Biochemist: The target is a beta-lactamase from Cyanophyceae: MLTYPLESLPDFQRMLTEAGVPPGSVNYHSPKYKAQVSRSLRAWVADYYAFFEENRKPEYGNFVTFSARTPEEITAGKLPGLRYGFSGIDKGGVAKEQQLGHVAFDGTKLYVIATAFDPTAETTKFESVESLRRFEPYLLKIVSGLRLPVAKK

The starting minibinder is: SKYKRMTIEQLKIFLDSLAEKAEELGEGEEVKFRNLIELEGVKDADDQQEAMDAIEDFLEDLMKEFEIMPLVEMSDIGDDKVRLRLALKIRRL

Structure prediction before any mutation:
């Protein structure tokens, strides 16, 4: 799990402002800002997808397609968050690479939990999108049980 | 093939070299790295944890002065080897 202080994320600060979240302090417990925080997280995920699609393109060539999922609203511990992910899928529908991520914001820190699934690994293999989808409820249960700090600023 | 082969100790030196390149950035400048690495001599879970700790320490230190967007994939591929894909976008704050 990576934890980013908001002061280290000028792009995400701009995304918050553009979504209508006041600069400075955010009460993430307030339902007033839930939709705006969700829009900011979606913008962050979109930027993440753009970077990694560009990064993977030389490896994928014409034979593997970058396939990004539409982010889904989740709860990470008590924080509103998003589940997102991408796959590299070959022409036969075989996943050559899969990533699943969970991102949440507590008002002062961005929490990112990313899990990569490599089908060439000797351990947990997900060679299809469907096999990973069957595992996803177990990951979500772990993420929703996290005890993340509650920021009150 | 296209993977750089190295030990964990060589990985730590390599991560230091990436940090040095990041330090050369001026305000608002950014750099993108794509590194495909095959770690050798990774015999057990303690070795895997040592490699992970080195990467995490490197990222945490960078976050003090830089905005980063990392993707780190580490896979056990057998024969005391680990495949590591380290992608980074780094911008000076």
């Amino acid at each position: 799990m990576l934890t980013y202080p908001l002061e280290s994320l000028p792009d995400f600060q701009r995304m918050l402002t553009e979504a209508g979240v006041p600069p400075g302090s955010v009460n993430y417990h307030s339902p007033k800002y839930k939709a705006q925080v969700s829009r900011s997280l979606r913008a962050w995920v979109a930027d993440y997808y753009a970077f990694f699609e560009e990064n993977r393109k030389p490896e994928y060539g014409n034979f593997v397609t970058f396939s990004a999922r539409t982010p889904e609203e989740i709860t990470a511990g008590k924080l509103p968050g998003l589940r997102y992910g991408f796959s590299g899928i070959d022409k036969g529908g075989v996943a050559k690479e899969q990533q699943l991520g969970h991102v949440a914001f507590d008002g002062t820190k961005l929490y990112v939990i990313a899990t990569a699934f490599d089908p060439t690994a000797e351990t947990t293999k997900f060679e299809s999108v469907e096999s990973l989808r069957r595992f996803e409820p177990y990951l979500l249960k772990i993420v929703s049980g996290l005890r993340l700090p509650v920021a009150k600023k | 093939s296209k993977y750089k082969r190295m030990t964990i100790e060589q990985l730590k030196i390599f991560l230091d070299s990436l940090a040095e390149k990041a330090e050369e950035l001026g305000e608002g400048e950014e750099v993108k790295f794509r590194n495909l690495i095959e770690l050798e001599g990774v015999k057990d879970a303690d070795d895997q944890q040592e490699a992970m700790d080195a990467i995490e320490d490197f990222l945490e230190d960078l976050m003090k002065e830089f905005e980063i967007m990392p993707l780190v994939e580490m896979s056990d591929i057998g024969d005391d080897k680990v495949r590591l894909r380290l992608a980074l976008k780094i911008r000076r704050l």

Structural biologist: Nothing here is measured; every structure and every effect on binding is a model's prediction.

Biochemist: The binder's L36, on strand 2, only grazes the target's E59. Does binding survive L36→N intact?

Structural biologist: Yes, and it is predicted to improve. Asparagine hydrogen-bonds to E59, so an amide probably suits that acid better than a hydrocarbon does. This becomes the working design.

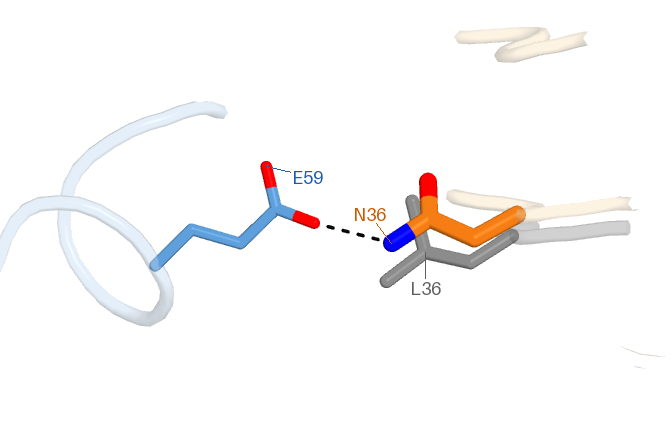
L36→N sits beside target E59, with the old side chain gray, the new one orange and target residues blue. Dashes in these pictures mark polar contacts in a single prediction; some don't hold up in repeat predictions, and the text doesn't count them.

Biochemist: The binder's loop residue E27 makes no lasting target contact. Would E27→P loosen the grip?

Structural biologist: Yes, the modelled grip loosens. Proline makes no lasting contact either, so the cause is unclear; it may strain the loop.

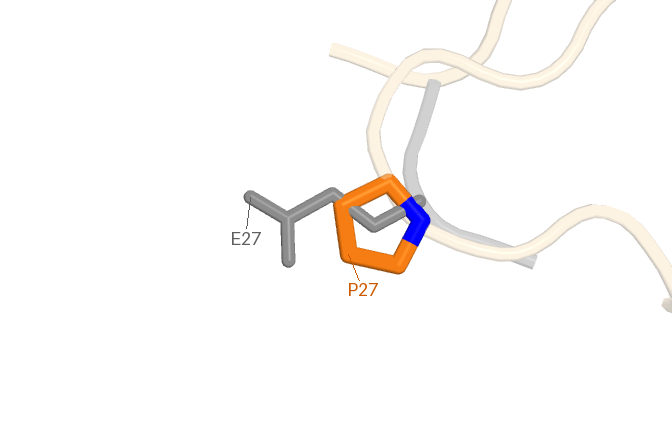
E27→P is shown with no target residue close enough to draw.

Biochemist: On binder strand 3, I68 brushes the target's Y4. Does I68→Y impair binding?

Structural biologist: Yes, severely, the prediction says. No reliable bound arrangement emerges, perhaps because the ring is too bulky here.

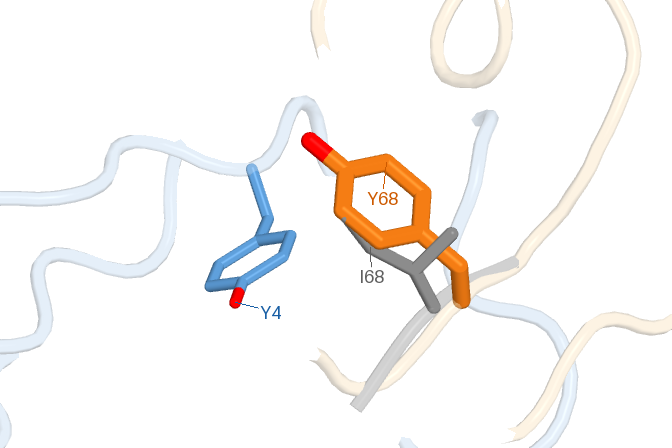
I68→Y appears beside target Y4.

Biochemist: K89, on binder strand 4, rests against the target's F51. Would K89→E make a stronger or a weaker candidate?

Structural biologist: Much weaker, it seems, with no dependable model of the complex. The lysine paired with the target's D47 in the starting design, and glutamate might repel that acid.

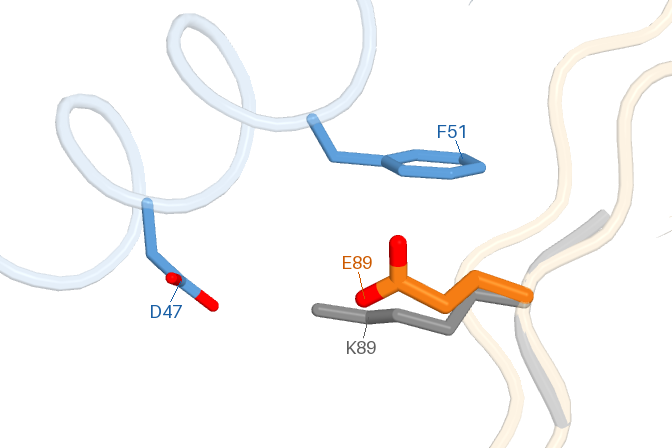
K89→E is overlaid on the earlier design's pose, near target D47 and F51.

Biochemist: Also on strand 4, R83 forms a salt bridge with the target's D118 and a hydrogen bond with its T120. Does binding withstand R83→Q?

Structural biologist: No, predicted binding weakens. Glutamine keeps neither contact, presumably lacking arginine's reach and charge.

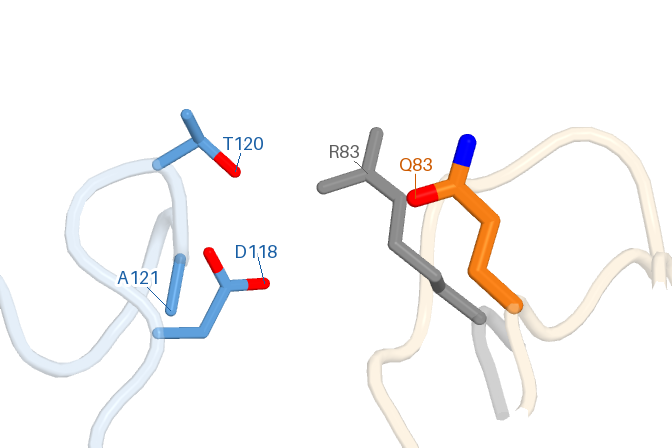
R83→Q is shown with target D118, T120 and A121.

Biochemist: The next step pairs R83→I with R91→L, on the same strand, where R91 forms a salt bridge with the target's D11. Would the binder lose grip?

Structural biologist: Yes, the computed grip loosens drastically, and the binder's placement becomes uncertain. Neither hydrophobic residue can pair with an aspartate, a plausible cause, though I cannot divide the blame.

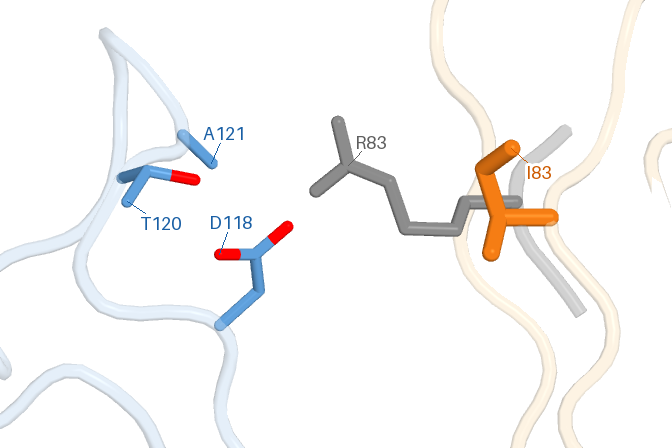
R83→I is shown with target D118, T120 and A121.

Biochemist: On strand 3, E67 lies against the target's L9, P10 and D11, hydrogen-bonding to D11's backbone despite their like charges. L71 nestles against the target's F52, F86 and Q99. Do E67→H and L71→Y together impair binding?

Structural biologist: Yes, predicted binding suffers greatly, and no convincing complex forms. Tyrosine may crowd the leucine's site, but histidine could also be responsible.

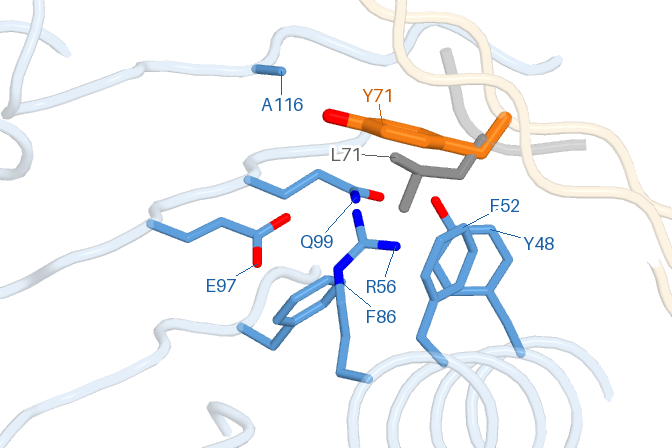
L71→Y is shown among target residues including Y48, F52, F86 and Q99.

Biochemist: Is the candidate stronger or weaker with L71→F plus K89→S, replacing that leucine and the lysine on the target's F51?

Structural biologist: Far weaker, by prediction, without a trustworthy bound structure. A ring at 71 again accompanies a large loss, but serine's short reach could equally explain it.

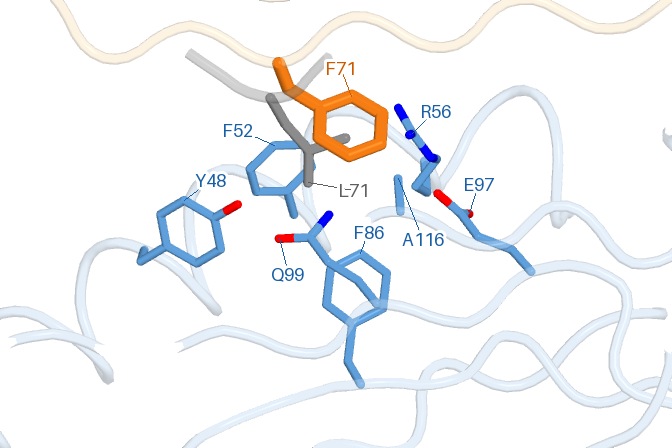
L71→F is shown among target residues including Y48, F52, F86 and Q99.

Biochemist: Now take E67→Y, beside the target's L9 to D11, with V72→D, where the strand 3 valine skims the target's A116. Does binding survive intact?

Structural biologist: No, it is expected to weaken. Tyrosine leans on the target's Y4 and L9 but gives up P10 and D11, while aspartate finds no steady partner. The lost hydrogen bond to D11 may matter, though neither mutation is isolated.

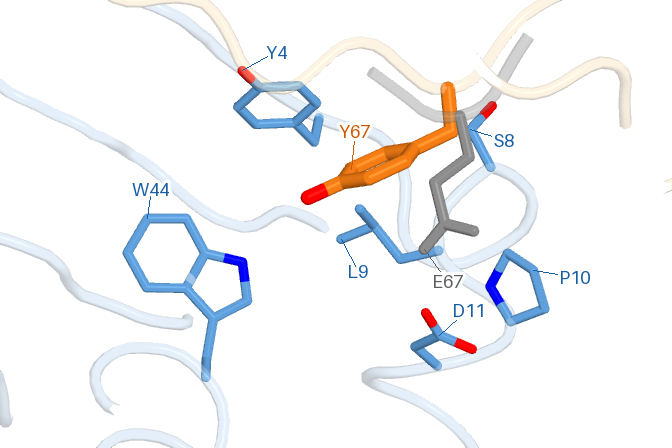
E67→Y is shown with target residues including Y4, L9, P10 and D11.

Biochemist: Back at I68, which just reaches the target's Y4, would I68→F cost any grip?

Structural biologist: Yes, the predicted grip slackens, though less than with tyrosine. Phenylalanine does pack against Y4, but the binder's P70 loses the target's L2. Both rings fare worse than isoleucine, suggesting limited room.

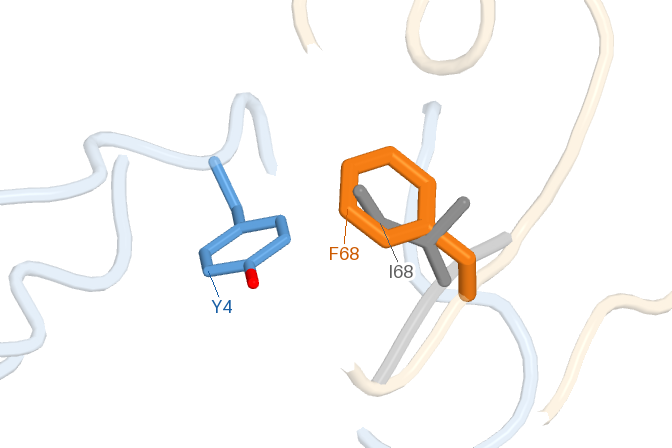
I68→F appears beside target Y4.

Biochemist: R85, on strand 4, forms salt bridges with the target's E59 and E97, close to its positive R56. Does R85→G impair binding?

Structural biologist: Yes, heavily in the model, which cannot place the binder with confidence. Glycine cannot make either bridge and may also destabilize the strand.

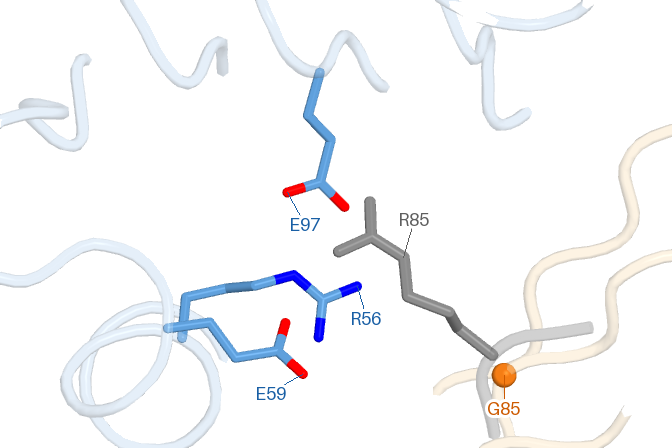
R85→G is shown with target R56, E59 and E97.

Biochemist: P70, on strand 3, sits against the target's L2. Does P70→A give a stronger or a weaker candidate?

Structural biologist: Stronger, it seems. A70 makes a backbone hydrogen bond to the target's Y4, and the binder's E73 regains a salt bridge with the target's R56. Unlike proline, alanine has a backbone NH, which probably suits a strand meeting another strand. The working design takes this mutation.

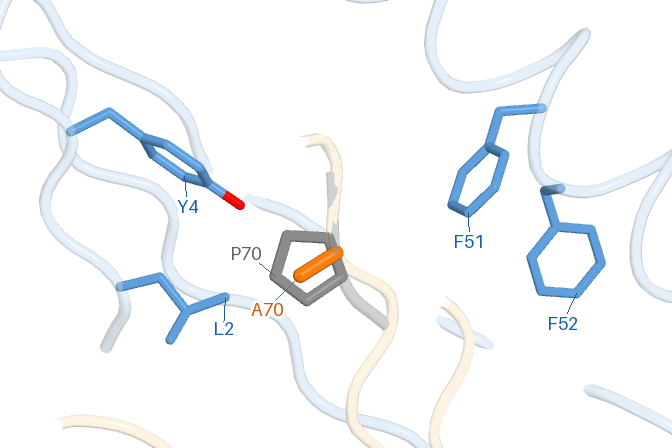
P70→A is shown with target L2, Y4, F51 and F52.

Biochemist: On binder helix 2, E56 lightly touches the target's M1 and L2. Does binding survive E56→K?

Structural biologist: Yes, predicted binding is about the same. Lysine touches them just as lightly, so charge seems unimportant here. A70's hydrogen bond disappears without evident cost, so it may not fully explain the previous gain. The working design keeps E56.

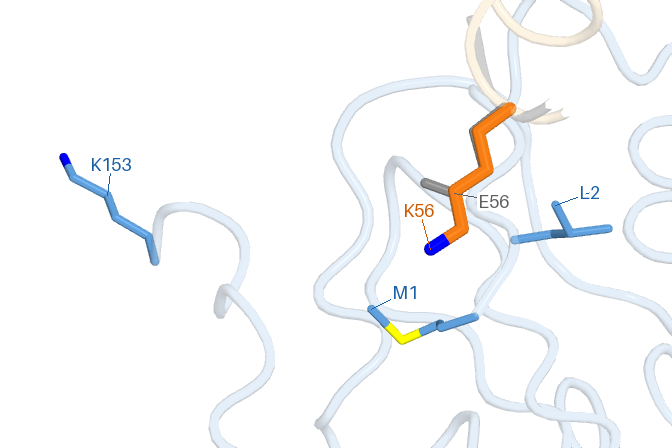
E56→K is shown with target M1, L2 and K153.

Biochemist: The binder's terminal L93 rests on the target's S8 and P10. Would L93→K lose grip?

Structural biologist: Yes, the computed grip loosens. Lysine keeps P10 but loses S8; leucine's branched, nonpolar shape probably covers this patch better.

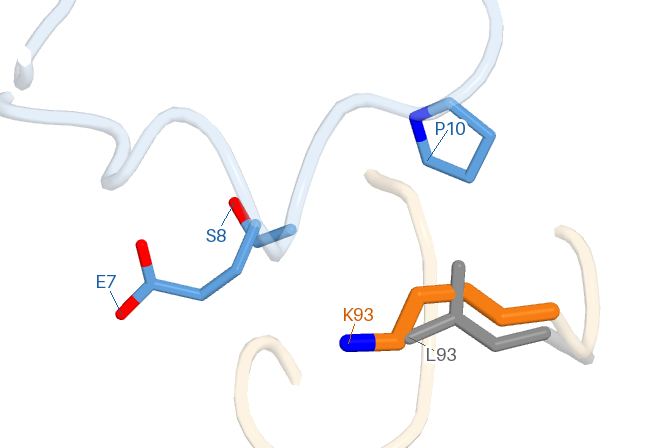
L93→K is shown with target E7, S8 and P10.

Biochemist: L59, on helix 2, packs against the target's L2. Does L59→F impair binding?

Structural biologist: Yes, according to the prediction. Phenylalanine still meets L2. A70's hydrogen bond goes, but it also went harmlessly with E56→K, so the contacts offer no clear explanation.

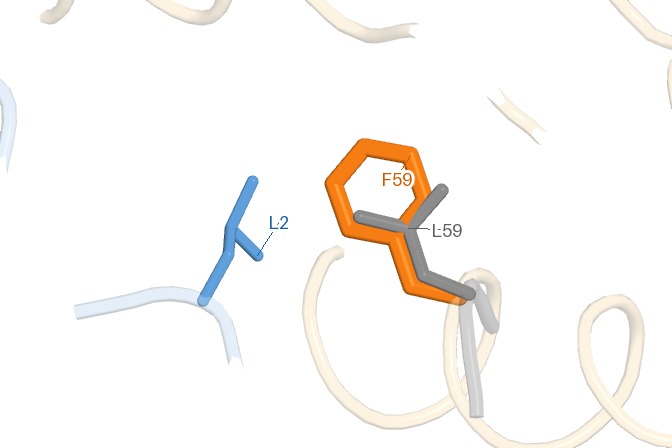
L59→F appears beside target L2.

Biochemist: E67 still sits by the target's acidic D11, and L71 now contacts its F52 and R56. Would E67→Q with L71→I be stronger or weaker?

Structural biologist: Stronger, the model suggests. Glutamine keeps the old contacts, removes the like-charge pairing and adds a hydrogen bond to D11. Isoleucine settles against the target's Y48, F51, F52 and N55. Either could drive the gain, and both enter the working design.

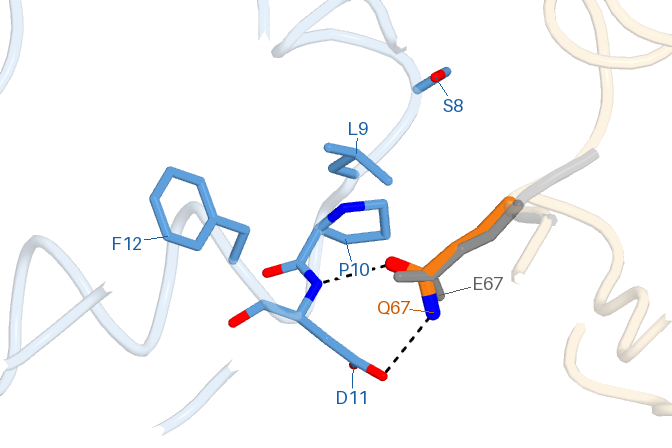
E67→Q is shown with target S8, L9, P10, D11 and F12.

Biochemist: On strand 3, M69 lies among the target's W44, D47, Y48 and F51, and K89 also touches F51. Does binding survive M69→I with K89→L?

Structural biologist: No, predicted binding falls sharply, leaving no credible complex. Branched isoleucine may fit poorly where flexible methionine did, but every variant replacing K89 has fared badly, so either could be responsible.

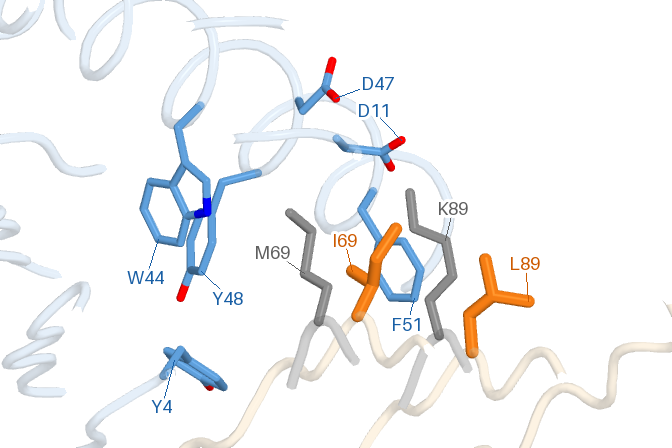
M69→I and K89→L are shown with target residues including W44, D47, Y48 and F51.

Biochemist: E73, on strand 3, touches the target's F52 and A116, pairs with its R56 and hydrogen-bonds to its Q99, near its like-charged E97. Would E73→N loosen the grip?

Structural biologist: No, the modelled grip stays about the same. Asparagine hydrogen-bonds to E97 and Q99 and keeps A116, but the R56 bridge goes, and the binder's R34 loses the target's N55 and E59. Gains and losses may cancel. E73 stays.

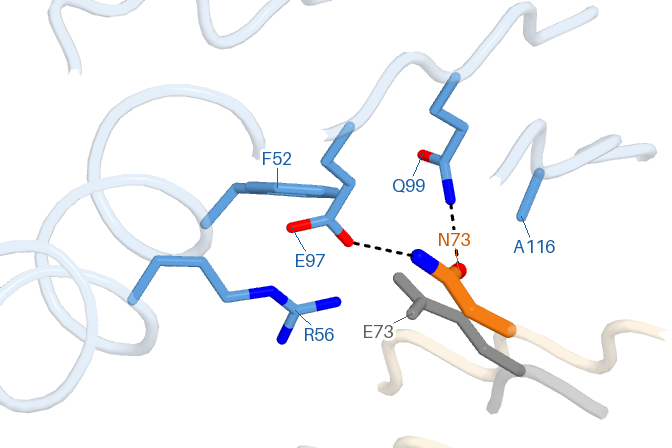
E73→N is shown with target F52, R56, E97, Q99 and A116.

Biochemist: Which design comes out best overall?

Structural biologist: The one carrying L36→N, E67→Q, P70→A and L71→I. It is predicted to bind far better than the start, with a confidently modelled interface.

Its sequence is: SKYKRMTIEQLKIFLDSLAEKAEELGEGEEVKFRNNIELEGVKDADDQQEAMDAIEDFLEDLMKEFQIMAIVEMSDIGDDKVRLRLALKIRRL

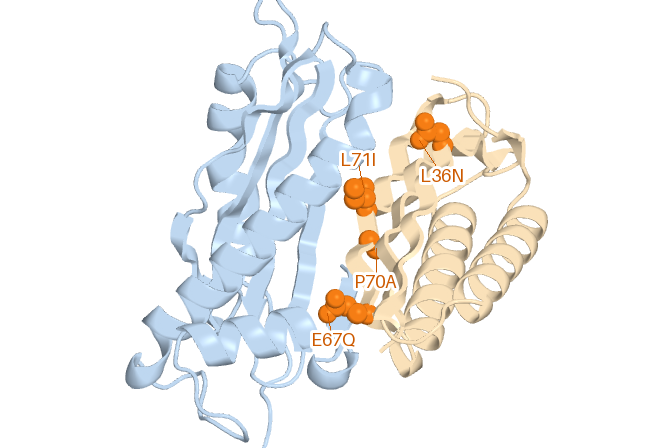
The final complex shows the target in pale blue, the binder in pale orange and the changed side chains as orange spheres.

Biochemist: What does this target want from a binder?

Structural biologist: The predictions favor nonpolar, nonaromatic side chains, M69 and I71, against the target's aromatic patch of W44, Y48, F51 and F52, and L93 over its S8 and P10. They prefer alanine to proline at 70, beside the target's Y4.

Around that center, they favor positive or amide groups facing the target's acids: R83 at D118, R85 and N36 at E59, and R91 and Q67 at D11. The evidence for M69, I71, Q67 and R91 comes from paired mutations. The binder's K32 and R34 also form salt bridges, with the target's E54 and E59, but are never varied.

The predictions argue for keeping K89 against the target's F51, and for avoiding aromatic rings at binder positions 59 and 68, probably at 67 and 71 too, and proline at 27. Positions 56 and 73 seem more forgiving.